# Designing a minibinder for an Rrf2 family regulator

The target is an Rrf2 family transcriptional regulator from Verrucomicrobiales, or possibly one domain of it. Its site is mostly helical, with adjoining loops, and mixes hydrophobic and polar side chains. The binder has 73 residues and three helices.

Target sequence: MQIGKTAQNAIAVMSYLAECYRDDQGLVSSQNVANARILSKPLAAKILTTLSQAGYVRGSTGPGGGYALAKKPEDIRFIDVVHCFEVKNQIMQCPFGHGWCGNHDPCPMHDEIERMTEEMQHFLESNHFGAFVESGSSSKRPDPQES

Starting binder: HHHDDDFDLSPDEFRRLLREFKGLMEDFDRRHGLSFRDFQKMINDFMKKHGLNDNQQQFFNFLFMRFFIEKRR

All structures and outcomes here are computed, not measured. Each trial edits the parent sequence, meaning the best binder so far, and is compared with it.

## Trial 1

Q: Is Pro11Ser a gain or a loss for binding?

A: A predicted loss. Pro11, at the start of the binder's first helix, rests against target Trp100 and Met109. With serine, the complex cannot be modelled reliably. A small polar side chain may be a poor substitute for the nonpolar ring.

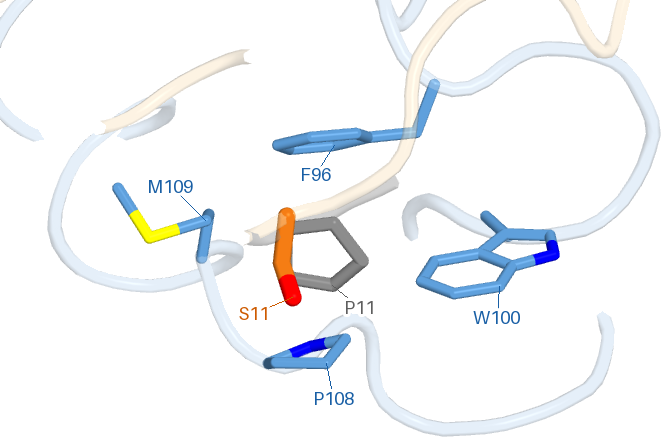
Pro11Ser near target Trp100 and Met109, with the old side chain gray, the new one orange and target residues blue. In every panel, a dashed line is a polar contact in that particular model; only those that persist from model to model count as bonds in the text.

## Trial 2

Q: Would Pro11Phe make the binder better?

A: Probably not; it is predicted to be worse. Phenylalanine is nonpolar, yet the binder's placement is again uncertain. Proline's compact shape or rigid backbone may matter more than hydrophobicity alone.

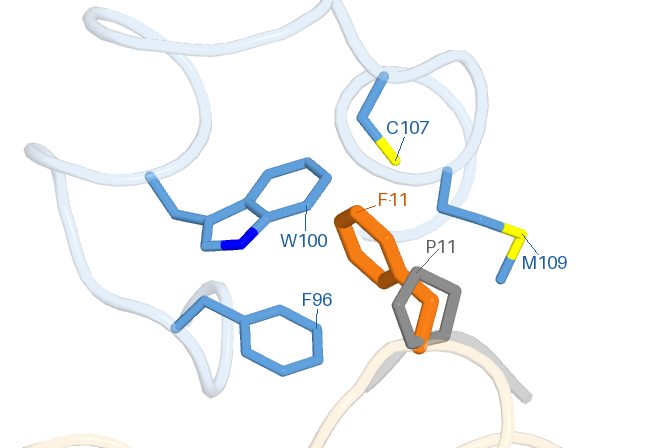
Pro11Phe beside target Phe96, Trp100 and Met109.

## Trial 3

Q: What is the expected effect of Phe36Pro?

A: It is expected to enhance binding greatly. In the binder's second helix, Phe36 lies against target Ala12 and Arg37; proline meets Arg37 and Phe132 instead.

Elsewhere, binder Arg15 gains a salt bridge to target Glu112, and binder Arg72 no longer sits near the like-charged target Arg22, though binder Gln40 loses a hydrogen bond. The benefit may come from this wider resettling. Pro36 joins the parent sequence.

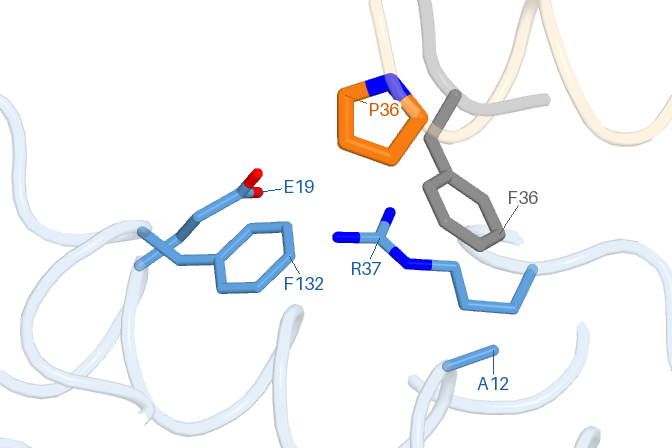
Phe36Pro among target Ala12, Arg37 and Phe132.

## Trial 4

Q: Does Pro11Lys help or hurt binding?

A: It is predicted to hurt badly. Proline's contact with target Met109 gives way to an unreliable model. A long, charged side chain seems ill suited to this nonpolar spot.

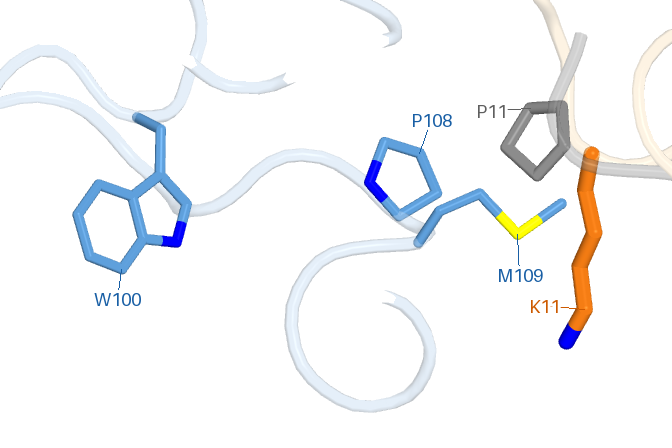
Pro11Lys near target Trp100, Pro108 and Met109.

## Trial 5

Q: Would Asn44Tyr + Asn61Phe + Met65Leu + Arg66Lys improve the binder?

A: Probably yes, according to the prediction. In the binder's third helix, Phe61 trades a hydrogen bond to target Gln8 for packing against Gln8 and Ile11. Lys66 retains contact with target Phe123 and adds a salt bridge to Glu119.

Leu65 keeps target Phe123 but loses methionine's reach to Ile11 and Phe78, while Tyr44 finds no lasting partner. No edit can be credited alone, and all four carry forward.

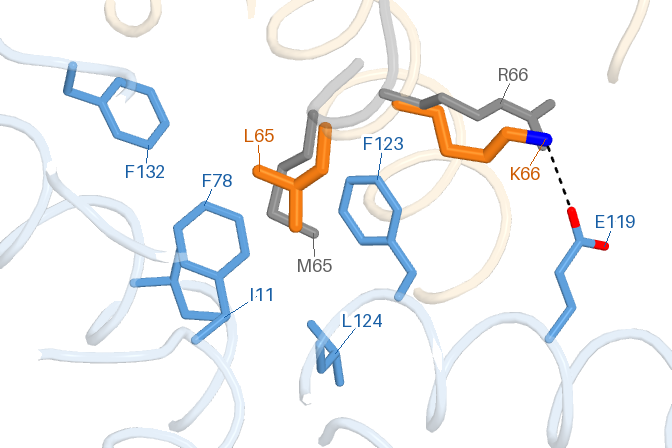
Met65Leu and Arg66Lys facing target Ile11, Phe78, Glu119 and Phe123.

## Trial 6

Q: What should we expect from Asn55Lys?

A: Much weaker predicted binding. Asn55, early in the binder's third helix, lies against target Pro95, whereas lysine contacts Gln93. Binder Asn53 loses its hydrogen bond to the target's Pro95 backbone, and the Arg15 bridge to target Glu112 goes too. The longer side chain may unsettle the fit along this loop.

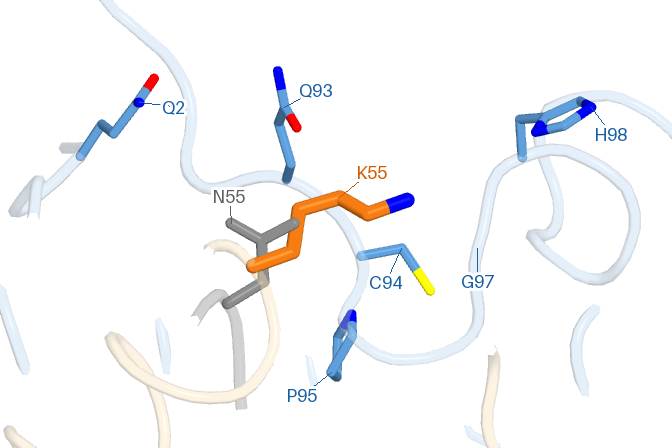
Asn55Lys beside target Gln93, Cys94 and Pro95.

## Trial 7

Q: Is Phe7Tyr + Pro11Glu + Gln40Glu + Phe62Tyr a gain or a loss?

A: A large predicted loss. Tyr7 only grazes target Phe96, and Glu11 puts a charge against target Met109. Glu40 lacks the hydrogen bond that glutamine makes to the target's Arg37 backbone in the parent sequence, plausibly because a carboxylate cannot donate one.

Tyr62 keeps target Glu119, Met120 and Phe123 as neighbours, but binder Lys66 loses its salt bridge. The causes cannot be separated.

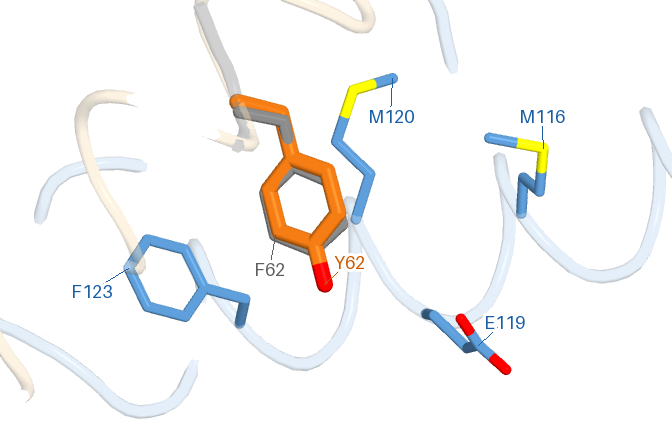
Phe62Tyr against target Glu119, Met120 and Phe123.

## Trial 8

Q: Would Asp6Met + Pro11Phe + Gln56Leu + Phe62Gln make the binder better?

A: Probably not; it is predicted to be far worse, with no trustworthy placement. Asp6 only brushes the target, but Gln56 hydrogen-bonds to the target's Pro95 backbone, which leucine's side chain cannot do. Gln62 removes an aromatic ring from target Met120 and Phe123, and Pro11Phe has already fared poorly alone.

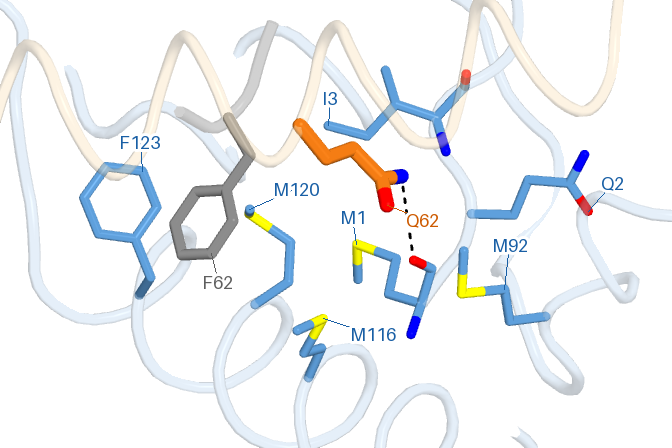
Phe62Gln near target Ile3, Met120 and Phe123.

## Trial 9

Q: What is the expected effect of Gln58Leu + Phe61Leu + Lys66Ala + Ile69Ala?

A: It is expected to diminish binding sharply, and the model is unreliable. All four edits lie in the binder's third helix. Leu58 cannot reproduce glutamine's hydrogen bond to the target's Ile3 backbone, and Leu61 offers less surface to target Gln8 and Ile11. The alanines remove the bridge to target Glu119 and bulk beside Phe78 and Phe123. These losses may add up.

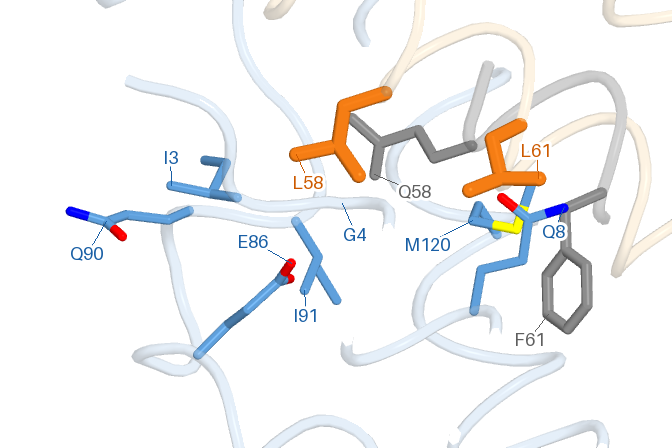
Gln58Leu and Phe61Leu near target Ile3, Gln8 and Met120.

## Trial 10

Q: Does Leu9Met + Pro36Ser + Asn55Arg + Ile69Phe help or hurt?

A: The prediction is that it hurts. Met9 loosens a contact with target Phe96, and Ser36 exchanges packing on target Arg37 and Phe132 for a hydrogen bond to Arg37. Arg55 keeps target Pro95 and bonds to the Cys94 backbone.

Phe69 extends to target Asn127 and Ala131, while binder Arg73 loses its bond to Asn127. With such mixed changes, the contacts single out no cause.

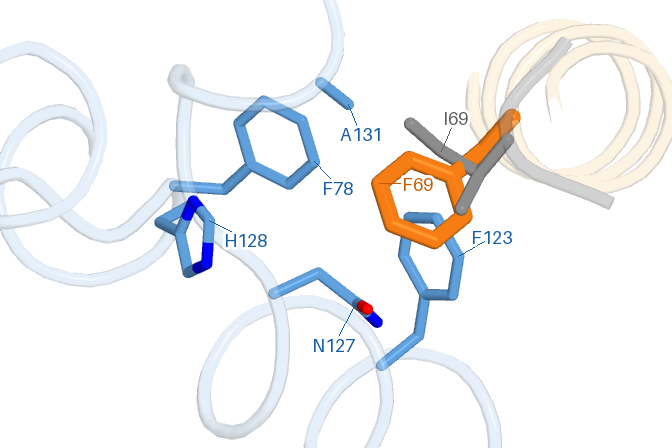
Ile69Phe among target Phe78, Phe123, Asn127 and Ala131.

## Trial 11

Q: Would Ser10Asp + Phe14Leu + Gln40Asn + Phe59Arg improve the binder?

A: Probably not; the modelled binding is worse. Position 10 stays clear of the target. Leu14 leaves target Phe96 and Met109 for Met116, and Arg59 keeps target Met116 but loses Pro95 and Ile113. Asn40 bonds to target Asn9 instead of the Arg37 backbone.

The binder shifts, and its Asn53, Asn55 and Gln56 all release target Pro95. The two phenylalanines may help hold it on this hydrophobic patch.

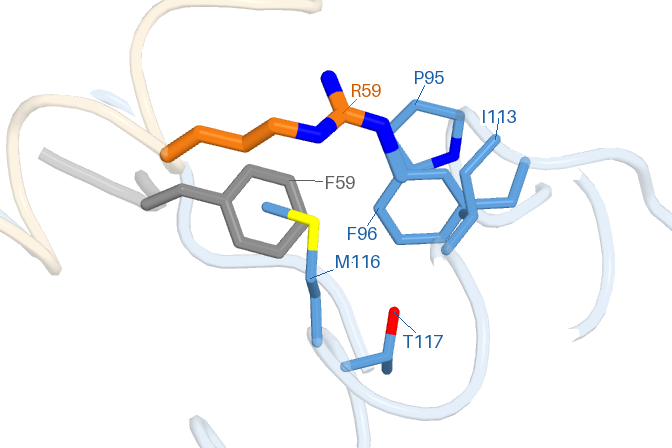
Phe59Arg near target Pro95, Ile113 and Met116.

## Trial 12

Q: What should we expect from Gln58Phe?

A: A steep fall in predicted binding. Glutamine lies against target Gln2 and Ile3 and hydrogen-bonds to the Ile3 backbone. Phenylalanine contacts Ile3 and Met120 but cannot form that bond, and binder Asn53 loses its bond to target Pro95. Nonpolar packing apparently does not replace a well-placed amide here.

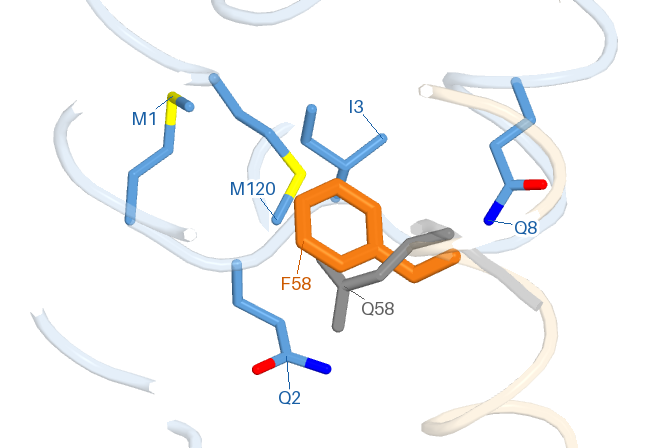
Gln58Phe beside target Gln2, Ile3 and Met120.

## Trial 13

Q: Is Leu18Trp + Arg37Ala + Gln58Asn + Leu65Tyr a gain or a loss?

A: A large predicted loss, with no dependable model of the complex. Trp18 and Tyr65 add bulk near target Met116 and Phe123, respectively. Ala37 removes the side chain that bonds to the target's Asn35 backbone and lies along Ala36 and Ile38. Asn58 keeps an amide but may be too short to reach target Ile3. Any of these could contribute.

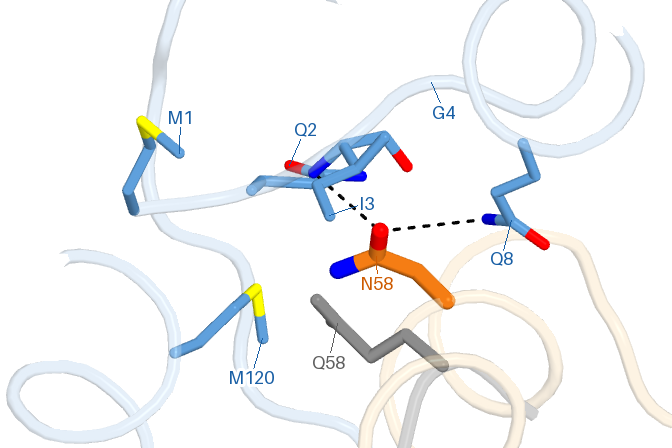
Gln58Asn near target Gln2, Ile3 and Gln8.

## Trial 14

Q: Would Pro36Phe + Ile43Phe + Ile69Val make the binder better?

A: Probably yes; predicted binding improves. The restored Phe36 meets target Ala12 while keeping Arg37 and Phe132. Phe43 just brushes target Gln8, and Val69 adds target Ala131 to its contacts with Phe78 and Phe123.

Binder Tyr44 now bonds to target Asn9 and lies against Ile38. Binder Asp54 gains a salt bridge to target Lys5, while Lys66 loses its own. The best residue at position 36 may depend on its surroundings, though no edit is isolated here. All three carry forward.

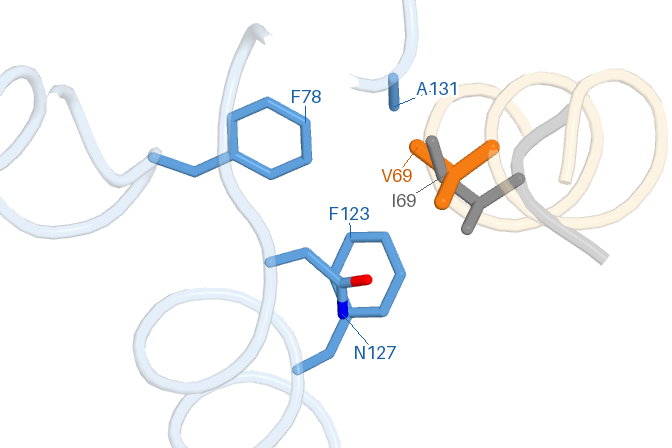
Ile69Val among target Phe78, Phe123 and Ala131.

## Trial 15

Q: What is the expected effect of Ser10Thr + Arg19Lys + Phe64Ala?

A: Essentially none is expected. Position 10 only skims target Phe96, and positions 19 and 64 make no lasting target contact before or after. Binder Lys66 regains its bridge to target Glu119, while binder Leu18 and Leu65 lose some packing. The parent sequence stays.

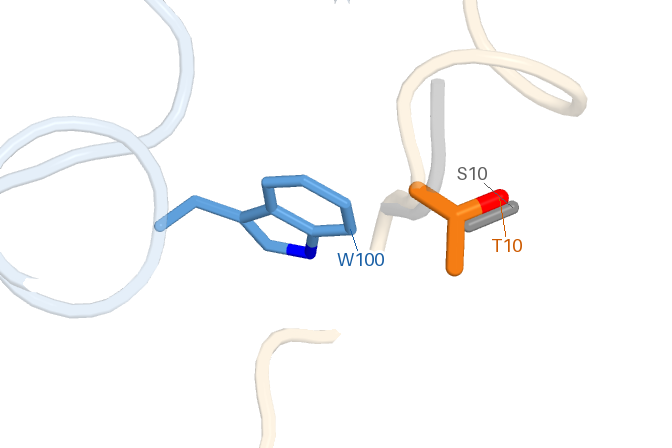
Ser10Thr near target Trp100.

## Trial 16

Q: Does Gln40Asp + Lys41Phe + Gln57Asp + Val69Phe help or hurt?

A: It is predicted to hurt greatly. Each new residue finds a target partner: Asp40 pairs with Lys5, Phe41 lies on Ile38, Asp57 bonds to Gln8, and Phe69 adds Asn127.

However, binder positions 37, 40 and 44 lose their hydrogen bonds to target Asn35, Arg37 and Asn9, respectively. Disrupting this second-helix network may outweigh the new contacts.

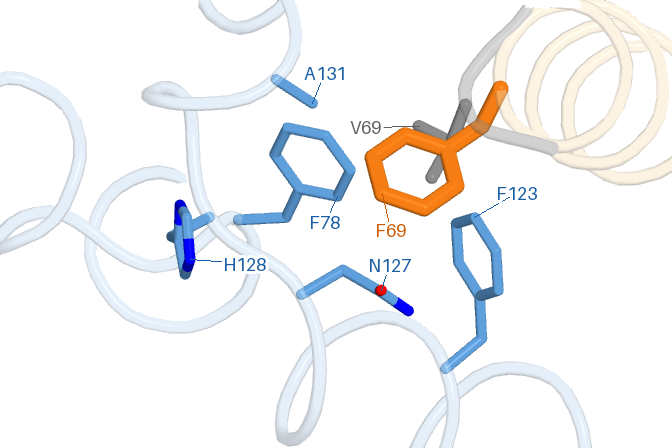
Val69Phe among target Phe78, Phe123, Asn127 and Ala131.

## Trial 17

Q: Would Asp6Gly improve the binder?

A: Probably not; predicted binding is about the same. Asp6, in the binder's opening loop, only grazes target Phe96, Gly97 and His98. Glycine gives up those touches, and binder Asp54 loses its bridge to target Lys5, apparently at little cost. The parent sequence stays.

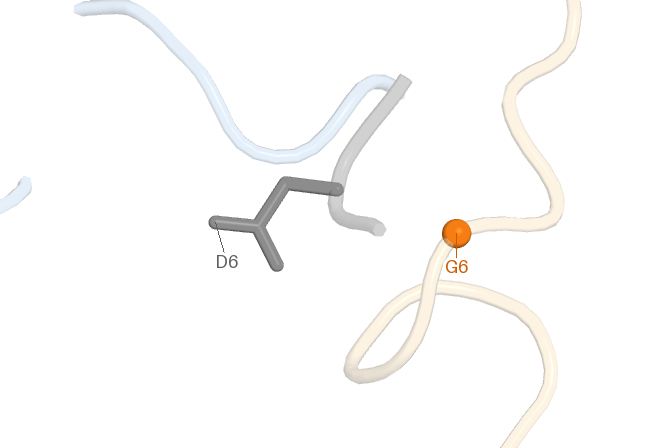
Asp6Gly, with the old binder laid onto the new pose and no target residue close enough to draw.

## The best design

The design from trial 14 is best overall, with a confidently modelled interface and much better predicted binding than the start. Its net edits are Ile43Phe + Asn44Tyr + Asn61Phe + Met65Leu + Arg66Lys + Ile69Val.

Final binder: HHHDDDFDLSPDEFRRLLREFKGLMEDFDRRHGLSFRDFQKMFYDFMKKHGLNDNQQQFFFFLFLKFFVEKRR

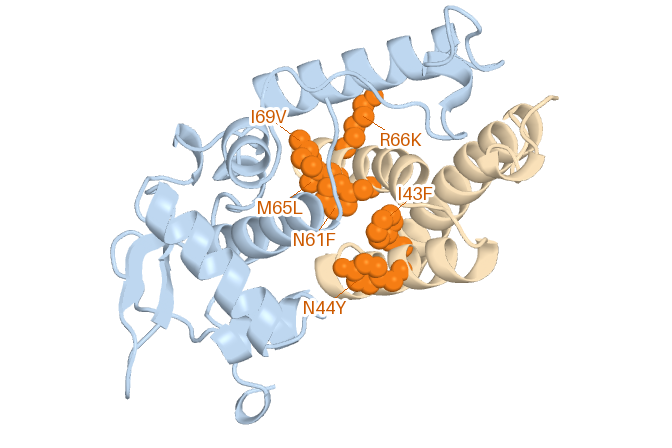
The final complex, with the target pale blue, the binder pale orange and side chains that differ from the start as orange spheres.

## What this target wants

The predictions favor hydrophobic side chains on two patches. Binder Pro11, Phe14 and Phe59 cover the region around target Pro95, Phe96, Met109 and Met116. Binder Phe61, Phe62, Leu65 and Val69 cover target Ile11, Phe78, Met120 and Phe123. Nearby, position 36 appears as proline or phenylalanine in improved designs, touching target Arg37 and Phe132.

They also favor polar side chains that reach the target's backbone: binder Gln58 to Ile3, Asn53 and Gln56 to Pro95, Arg37 to Asn35, and Gln40 to Arg37. Binder Tyr44 bonds to target Asn9, while binder Arg15 and Arg72 supply positive charges for target Glu112 and Glu19.

Single edits argue most clearly against replacing Pro11, putting lysine at 55 or putting phenylalanine at 58. Grouped edits suggest, less firmly, avoiding acids at 40, phenylalanine at 69 and the removal of aromatic rings at 14, 59 and 62. Positions 6, 10, 19 and 64 appear tolerant of the changes tried in trials 15 and 17. Overall, the predictions favor keeping the backbone hydrogen bonds and close hydrophobic fit over simply adding contacts.